The target is a TetR family transcriptional regulator from Mycobacterium, possibly a single domain of it. The site is a largely helical surface where nonpolar side chains lie among arginines and aspartates. The binder is an 87-residue miniprotein.

Target sequence: MPTAVTSSTHEISVYRRWRTRQDLIIDALLDRSAAEIPVPDTGSLRGDLIELARLVSRYLSLPLGRALVRMTALTVEDEALARASAEFFGSRVATVRVVVDRTIERGELPAGTDARLVLELLVAPLHMRTLLTGEPLTEDLPEQVVDVLLDGLRPRD

Starting binder sequence: MIDLSDEEFDEYFKSPEELLEFLASLDGLDLDVFEKAMAFIDRNGDVEDQMELLLIYLISFPVDDEQFEVMREYARELREREEEEAR

Structure prediction before any mutation:
């Protein structure tokens, strides 16, 4: 008599994938952010950074983006959320840094350029307005931020 | 506001986006209200909207072990439906 395979084997697999609230948050956020903020490939660093900032600006105006801002505010009081936040944002940087890295490889940026810092500087004004000041994320803000950022990255004599 | 019927809920919110924006602004969310919101989005939105509500809840509020078990089951079912709809 064959023994029927129960659904409990399948349930154990699912349970091990998302053992904690943080696991589920990180997995789902990465999936959603990949769909909403794909890695740009516009043909130039400037175009890529502007597109990325535009996508982030749109995302921050949505309910989930507001929830992410609240998560950031809660990290001071919740070590597990702090680790989830760090892992999520670290993973996003690791994914999208190719926008900067390929420009360095082409010799169009100095080899010592800190790709993580570039991406942090790109999105920090957007988060500051959303979290702290309440100023609008205007349509031209991405271009303004990118132009300031790129002036700062120019090689010096 | 807490004891709205499904019909009253549908009258109060015009779209999944409006509901999600309202819920994201709250300091806490009762599991009963969460399930009513899920039902509203099931009637008026799509699987992506339901996943977004799930994330907002998980990010915004403390979740005990029993609540997390409910949320994990929702996530599993939603992920399977997302894969079907992507086809």
């Amino acid at each position: 008599m064959p023994t029927a395979v129960t659904s409990s084997t399948h349930e154990i697999s699912v349970y091990r994938r998302w053992r904690t609230r943080q696991d589920l948050i990180i997995d789902a956020l990465l999936d959603r952010s990949a769909a909403e903020i794909p890695v740009p490939d516009t043909g130039s660093l400037r175009g890529d950074l502007i597109e990325l900032a535009r996508l982030v600006s749109r995302y921050l105006s949505l309910p989930l983006g507001r929830a992410l801002v609240r998560m950031t505010a809660l990290t001071v009081e919740d070590e597990a959320l702090a680790r989830a936040s760090a892992e999520f944002f670290g993973s996003r940087v690791a994914t999208v840094r190719v926008v900067v890295d390929r420009t360095i490889e082409r010799g169009e940026l100095p080899a010592g350029t800190d790709a993580r810092l570039v991406l942090e500087l790109l999105v920090a004004p957007l988060h500051m307005r959303t979290l702290l000041t309440g100023e609008p994320l205007t349509e031209d803000l991405p271009e303004q931020v990118v132009d300031v950022l790129l002036d700062g990255l120019r090689p010096r004599d | 506001m807490i004891d709205l019927s499904d019909e009253e809920f549908d009258e109060y919110f015009k779209s999944p986006e409006e509901l999600l924006e309202f819920l994201a602004s709250l300091d806490g969310l009762d599991l009963d209200v969460f399930e009513k919101a899920m039902a509203f989005i099931d009637r008026n939105g799509d699987v992506e909207d339901q996943m977004e509500l799930l994330l907002i809840y998980l990010i915004s509020f403390p979740v005990d072990d029993e609540q997390f078990e409910v949320m994990r089951e929702y996530a599993r079912e939603l992920r399977e439906r997302e894969e079907e709809e992507a086809r």

All structures here are computed, and the effect of each substitution is inferred from the predicted complex, not measured. Each trial alters the parent sequence, meaning the best binder so far.

## Trial 1: Position 55

The substitution is leucine 55 to aspartate, in binder helix 4, where the leucine rests against target Ile25, Ala28, Leu29 and Leu64. From what the model says, it likely diminishes binding severely. No reliable docking emerges, probably because a carboxylate gives up water in this nonpolar patch and gains no partner. The parent sequence stays.

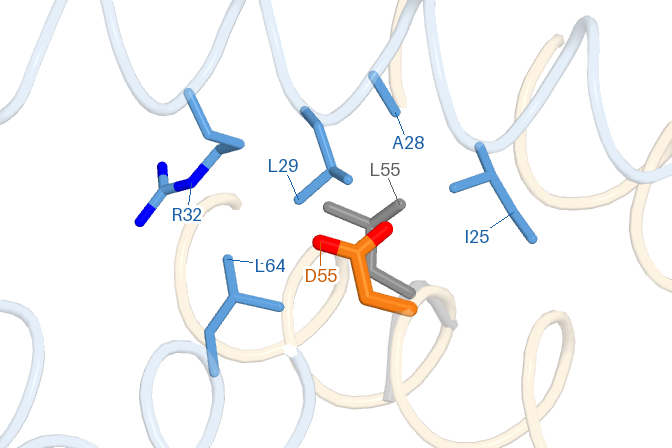
Leucine 55 to aspartate overlaid on the parent pose, with the old side chain gray, the new one orange, and target Ile25, Ala28, Leu29 and Leu64 blue. Only one of the repeated predictions is pictured each time, with dashes for its possible hydrogen bonds; the text goes by what most predictions agree on, which may be fewer bonds.

## Trial 2: Positions 52 and 59

Glutamate 52 to aspartate accompanies isoleucine 59 to methionine, both in helix 4. The glutamate grazes target Pro63 and Leu64, and the isoleucine contacts Ile25, Ala67 and Met71. In their presence, predicted binding appears enhanced, and both are carried forward.

Asp52 forms a salt bridge with target Arg32, while Met59 additionally reaches Leu29 and Leu68. A long, flexible side chain may fill this hollow better than a branched one, though either substitution could explain the gain.

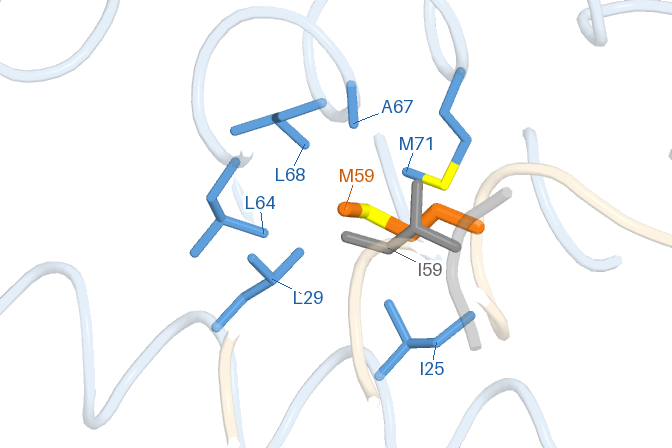
Isoleucine 59 to methionine among target Ile25, Leu29, Ala67, Leu68 and Met71.

## Trial 3: Position 24

Here alanine 24 to glutamate is examined, in helix 2, where the alanine makes a backbone hydrogen bond to target Arg70. Predicted binding is greatly diminished by it, and the alanine stays. The model cannot place the variant with confidence. The earlier contacts do not explain why, since an acid would seem to suit a nearby arginine.

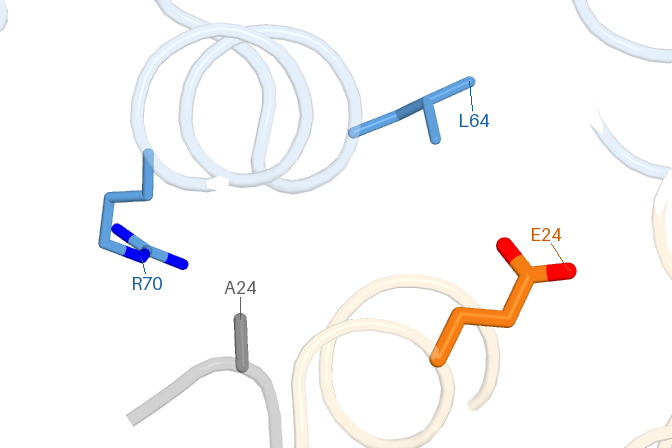
Alanine 24 to glutamate overlaid on the parent pose near target Leu64 and Arg70.

## Trial 4: Positions 20, 58 and 59

This trial combines leucine 20 to glutamine, leucine 58 to methionine and methionine 59 to arginine. Leu20 touches target Pro63, Leu58 lies against Leu24 and Ile25 with a backbone hydrogen bond to Arg21, and Met59 fills its hollow. Due to these substitutions, the modelled interaction is badly undermined, and none is kept. With no dependable pose, burying the charge of binder Arg59 is a plausible but unisolated cause.

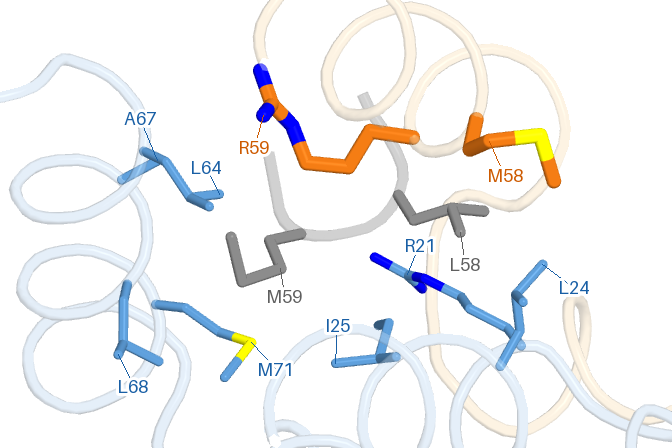
Methionine 59 to arginine and leucine 58 to methionine overlaid on the parent pose near target Leu24, Ile25, Leu68 and Met71.

## Trial 5: Positions 55 and 82

Leucine 55 to glutamine, in the nonpolar patch, is paired with glutamate 82 to asparagine, in helix 5, where the glutamate lies near the like charge of target Asp31. The model suggests that the pair likely diminishes binding sharply, so neither is retained. The docking is uncertain. Together with trial 1, this hints that position 55 dislikes even uncharged polar groups, although Asn82 may contribute.

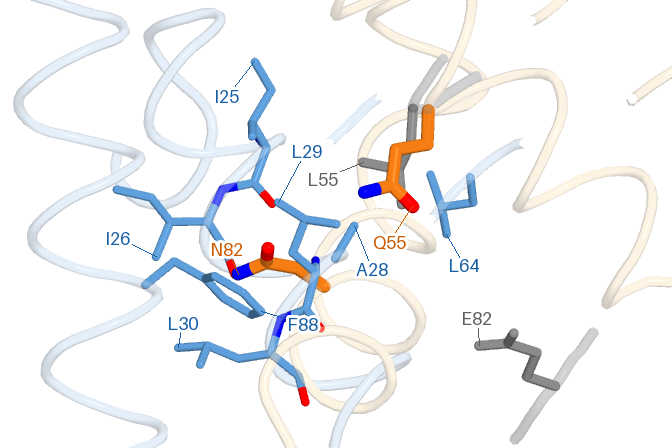
Leucine 55 to glutamine and glutamate 82 to asparagine overlaid on the parent pose, with target Ile25, Ala28, Leu29 and Leu64.

## Trial 6: Positions 61 and 72

Phenylalanine 61 to tryptophan comes with arginine 72 to valine. Phe61, in a loop, makes a backbone hydrogen bond to target Arg21, and Arg72, in helix 5, lies against Trp18 and bonds to its backbone. With both present, predicted binding appears greatly diminished, and the parent sequence stands. No convincing complex forms. Valine cannot supply arginine's side-chain hydrogen bond, but the bulkier binder Trp61 could also be responsible.

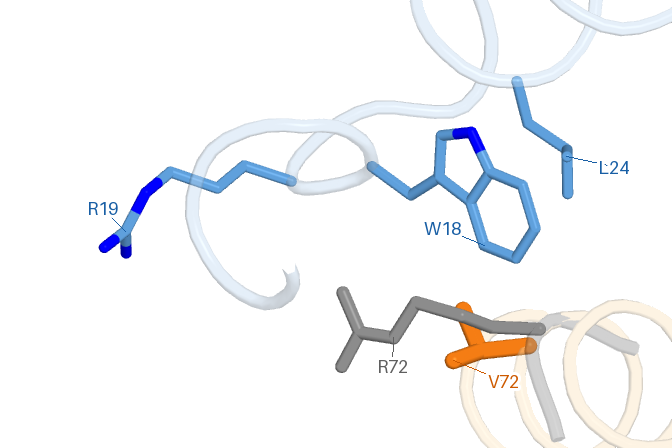
Arginine 72 to valine overlaid on the parent pose near target Trp18, Arg19 and Leu24.

## Trial 7: Positions 56, 58 and 87

Here isoleucine 56 to valine, leucine 58 to isoleucine and arginine 87 to glutamate are examined. Ile56 touches target Pro63, Leu64 and Ala67, Leu58 meets Arg21, Leu24 and Ile25, and terminal Arg87 has no lasting contact. Computed binding is strongly diminished by the set, which is dropped.

Ile58 keeps the same partners, but Val56 loses target Ala67 and binder Glu17 loses Pro63. These modest losses hardly explain so large a fall, though the fit of helix 4 may be sensitive to side-chain shape.

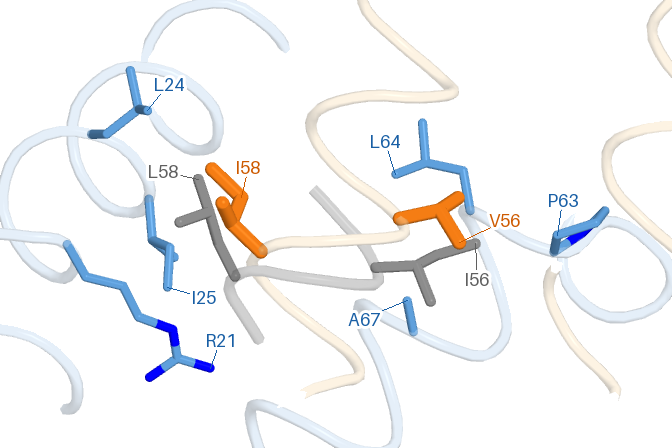
Leucine 58 to isoleucine and isoleucine 56 to valine beside target Leu24, Ile25, Pro63, Leu64 and Ala67.

## Trial 8: Position 60

Serine 60 to leucine alters a helix 4 residue that only brushes target Ala67. Due to this substitution, the predicted interaction is reinforced, and it enters the parent sequence. Leu60 settles against target Ala67, Arg70 and Met71, and binder Arg79 gains contact with Asp31. Leucine probably covers nonpolar surface that serine is too small to reach.

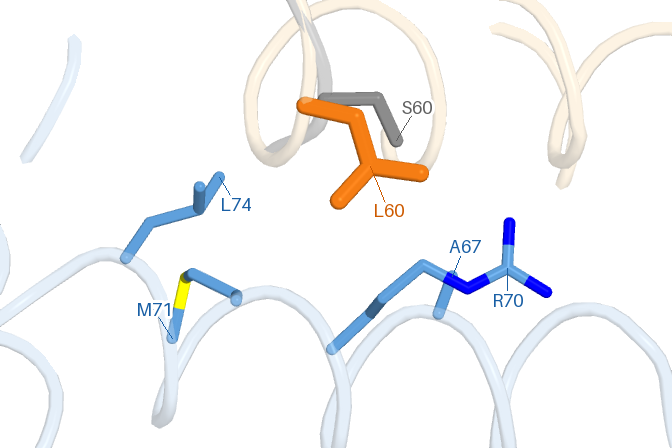
Serine 60 to leucine beside target Ala67, Arg70, Met71 and Leu74.

## Trial 9: Positions 25 and 60

Serine 25 to glutamate joins leucine 60 to tyrosine. The serine skims target Arg70, and the leucine covers Ala67, Arg70 and Met71. According to the model, the pair likely diminishes binding greatly, and it is set aside.

Glu25 forms a salt bridge with target Arg70, but Tyr60 retains only Ala67, and binder Ala24 loses its hydrogen bond to Arg70. The rigid ring may fit poorly, or the new acid may draw the arginine out of place.

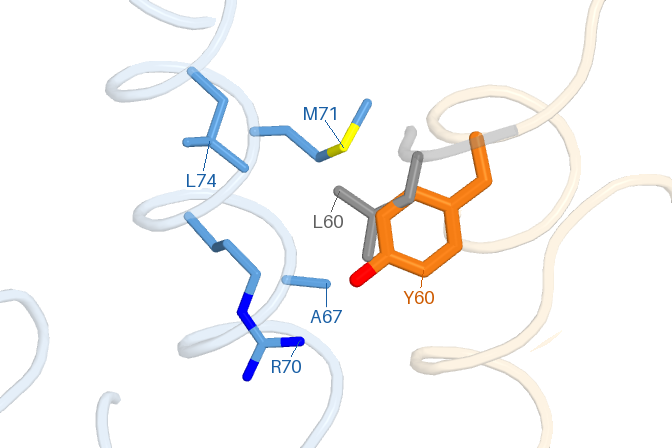
Leucine 60 to tyrosine beside target Ala67, Arg70, Met71 and Leu74.

## Trial 10: Positions 59 and 79

Methionine 59 to isoleucine restores the original residue in the hollow. It comes with arginine 79 to glutamate, where the arginine touches target Trp18 and pairs with Asp27 and Asp31. In their presence, modelled binding appears diminished, and neither is adopted.

Ile59 keeps only target Ile25 and Met71, binder Leu60 loses Met71, and Glu79 trades the aspartates for target Arg17. Looser packing and the lost salt bridges may both matter.

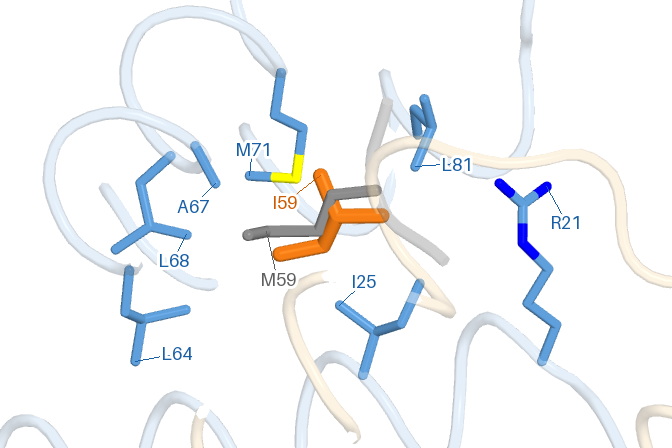
Methionine 59 to isoleucine among target Ile25, Ala67, Leu68 and Met71.

## Trial 11: Positions 9, 48 and 82

Here phenylalanine 9 to leucine, glutamate 48 to aspartate and glutamate 82 to lysine are examined. Phe9 and Glu82 have no persistent target contact in this parent sequence, while Glu48 pairs with target Arg32 but lies near Glu36. Predicted binding is enhanced by the set, and all three are carried forward.

Asp48 keeps the Arg32 salt bridge without the nearby like charge, and Lys82 takes over target Asp31 from binder Arg79. Leu9 stays clear of the target. Better charge matching is a likely reason, though no substitution is isolated.

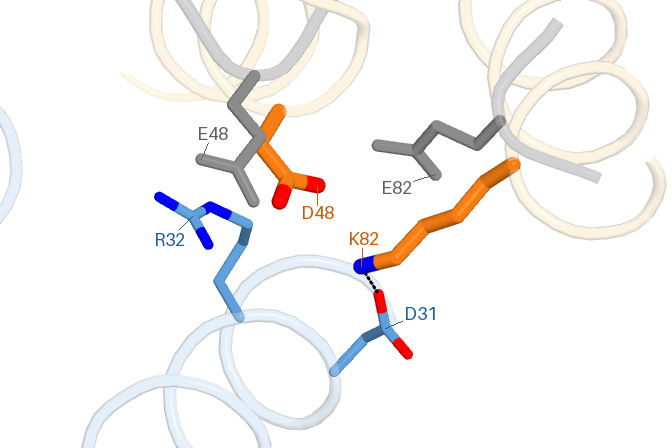
Glutamate 48 to aspartate and glutamate 82 to lysine with target Asp31 and Arg32.

## Trial 12: Positions 48, 52 and 58

The substitutions are aspartate 48 to glutamine, aspartate 52 to valine and leucine 58 to glutamine. Both aspartates pair with target Arg32, and the leucine sits against Leu24 and Ile25. Due to these changes, the computed interaction is severely undermined, and all are discarded. The model finds no trustworthy arrangement, perhaps because Arg32 loses its acidic partners while a polar amide enters a nonpolar contact.

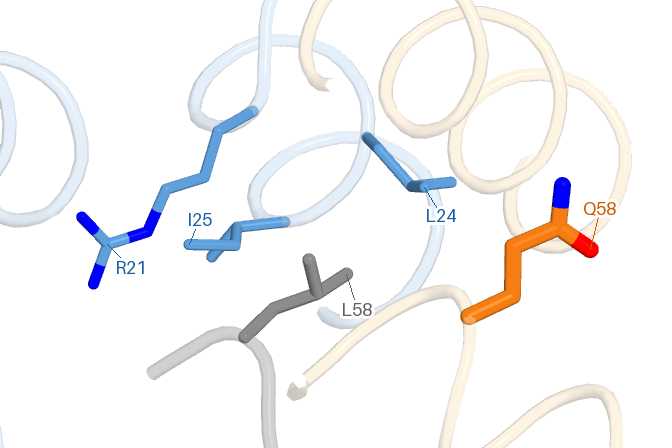
Leucine 58 to glutamine overlaid on the parent pose near target Arg21, Leu24 and Ile25.

## Trial 13: Positions 17, 24 and 76

Glutamate 17 to arginine, alanine 24 to glutamate and arginine 76 to glutamate are combined. The old residues respectively touch target Pro63, bond to Arg70 and graze Trp18. From what the model says, the set likely has no appreciable effect on binding, and the parent sequence stays.

Binder Arg17 bonds to the backbone of target Ser61, Glu24 pairs with Arg66 and Arg70, and Glu76 touches Val14 and Trp18. Given trial 3, tolerance of Glu24 seems to depend on the surrounding sequence.

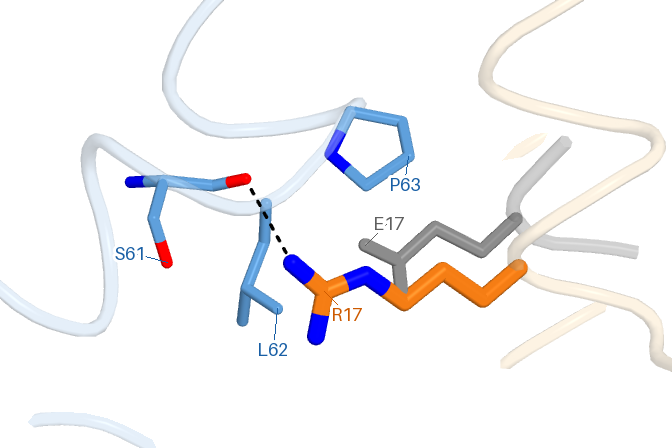
Glutamate 17 to arginine beside target Ser61, Leu62 and Pro63.

## Trial 14: Position 80

Glutamate 80 to arginine changes a helix 5 residue with no regular target contact. In its presence, predicted binding appears essentially unaffected, and it is not kept. Arg80 also finds no partner, which probably explains why reversing the charge matters so little.

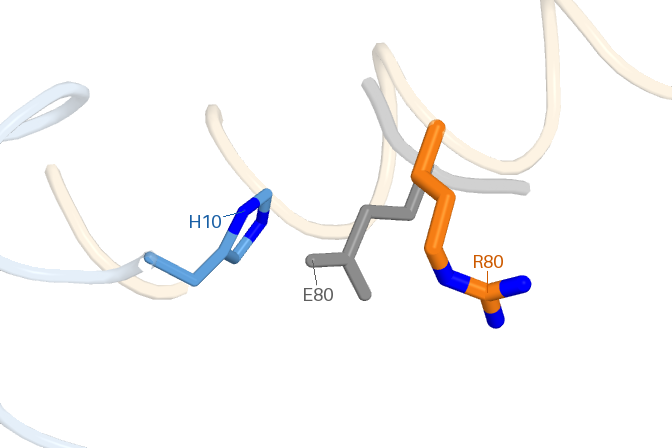
Glutamate 80 to arginine, with target His10.

## Trial 15: Position 21

Here glutamate 21 to tyrosine is examined, at a helix 2 residue that forms a salt bridge with target Arg66. Modelled binding is largely unaffected by it, and the glutamate remains.

Tyr21 lies against target Leu62, Pro63 and Arg66. Among other shifts, binder Asp27 gains a salt bridge with Arg70, while binder Asp48 loses its own with Arg32. Gains and losses seem to cancel.

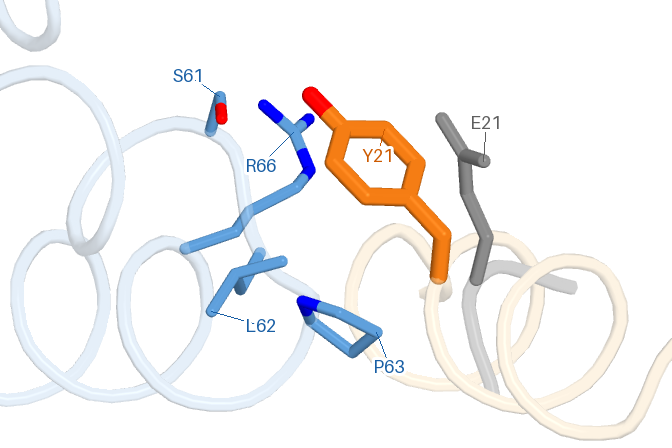
Glutamate 21 to tyrosine beside target Leu62, Pro63 and Arg66.

## Trial 16: Positions 17 and 79

Glutamate 17 to arginine is paired with arginine 79 to lysine. The glutamate touches target Pro63, and the arginine contacts Trp18 and pairs with Asp27. The predicted interaction is essentially undisturbed by the pair, which is not adopted.

Binder Arg17 again bonds to target Ser61. Lys79 preserves its predecessor's contacts, though it approaches the like charge of target Arg17. Either base seems able to serve Asp27.

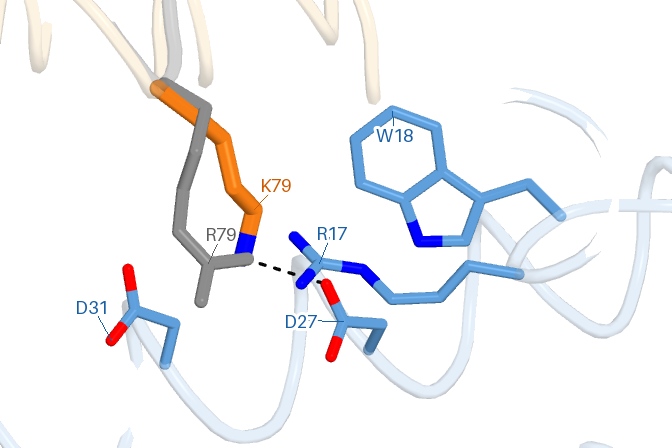
Arginine 79 to lysine among target Arg17, Trp18, Asp27 and Asp31.

## Trial 17: Positions 52, 72 and 80

This trial combines aspartate 52 to glutamate, arginine 72 to leucine and glutamate 80 to glutamine. Asp52 pairs with target Arg32 and touches Leu64, Arg72 bonds to the Trp18 backbone, and Glu80 has no partner. By the model's account, the set likely diminishes binding greatly, and the parent sequence stands.

Glu52 exchanges the salt bridge for a hydrogen bond to the target Leu64 backbone, and Leu72 touches Trp18 without bonding to it. Binder Phe68 loses target Leu24 and Arg79 loses Asp27, suggesting that helix 5 loosens, although the blame cannot be apportioned.

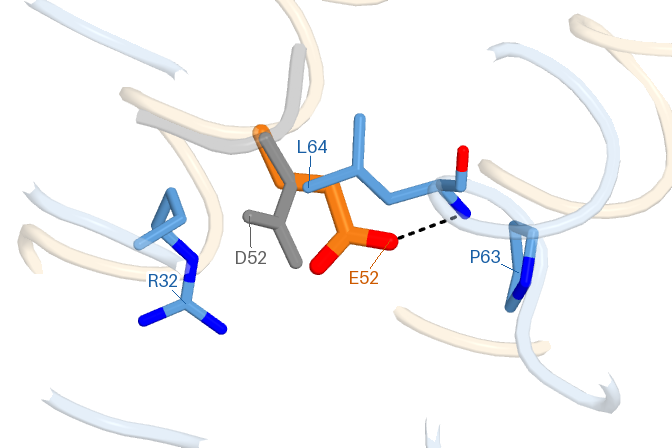
Aspartate 52 to glutamate beside target Arg32, Pro63 and Leu64.

## The resulting design

The best design is that of trial 11, which adds Leu9, Asp48, Asp52, Met59, Leu60 and Lys82 to the starting sequence. Its interface is modelled with confidence, and it is predicted to bind far better than the start.

Final binder sequence: MIDLSDEELDEYFKSPEELLEFLASLDGLDLDVFEKAMAFIDRNGDVDDQMDLLLIYLMLFPVDDEQFEVMREYARELRERKEEEAR

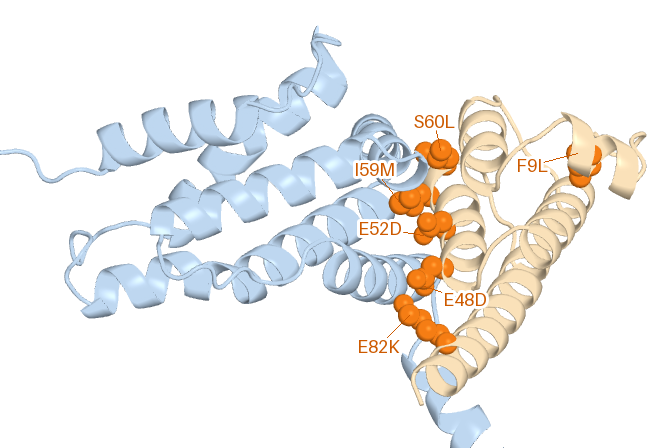
The final complex, with the target pale blue, the binder pale orange, and side chains that differ from the start as orange spheres.

The predictions favor a nonpolar face on binder helix 4, with Leu55, Ile56, Leu58, Met59 and Leu60 covering the target surface around Ile25, Leu29, Leu64, Ala67 and Met71. The evidence is most direct for leucine at 55 and 60, the only members of this group tested alone. Around that core, they favor short acids at binder 48 and 52 for target Arg32, bases at 79 and 82 for Asp27 and Asp31, and Phe68 and Arg72 along the target stretch from Trp18 to Leu24. Binder positions 17, 21 and 80 appear more permissive.

The predictions argue against polar or charged side chains in the core and, less directly, against tyrosine at binder 60 or an aliphatic replacement for Arg72. They also give little reason to add peripheral salt bridges at the expense of the central nonpolar fit.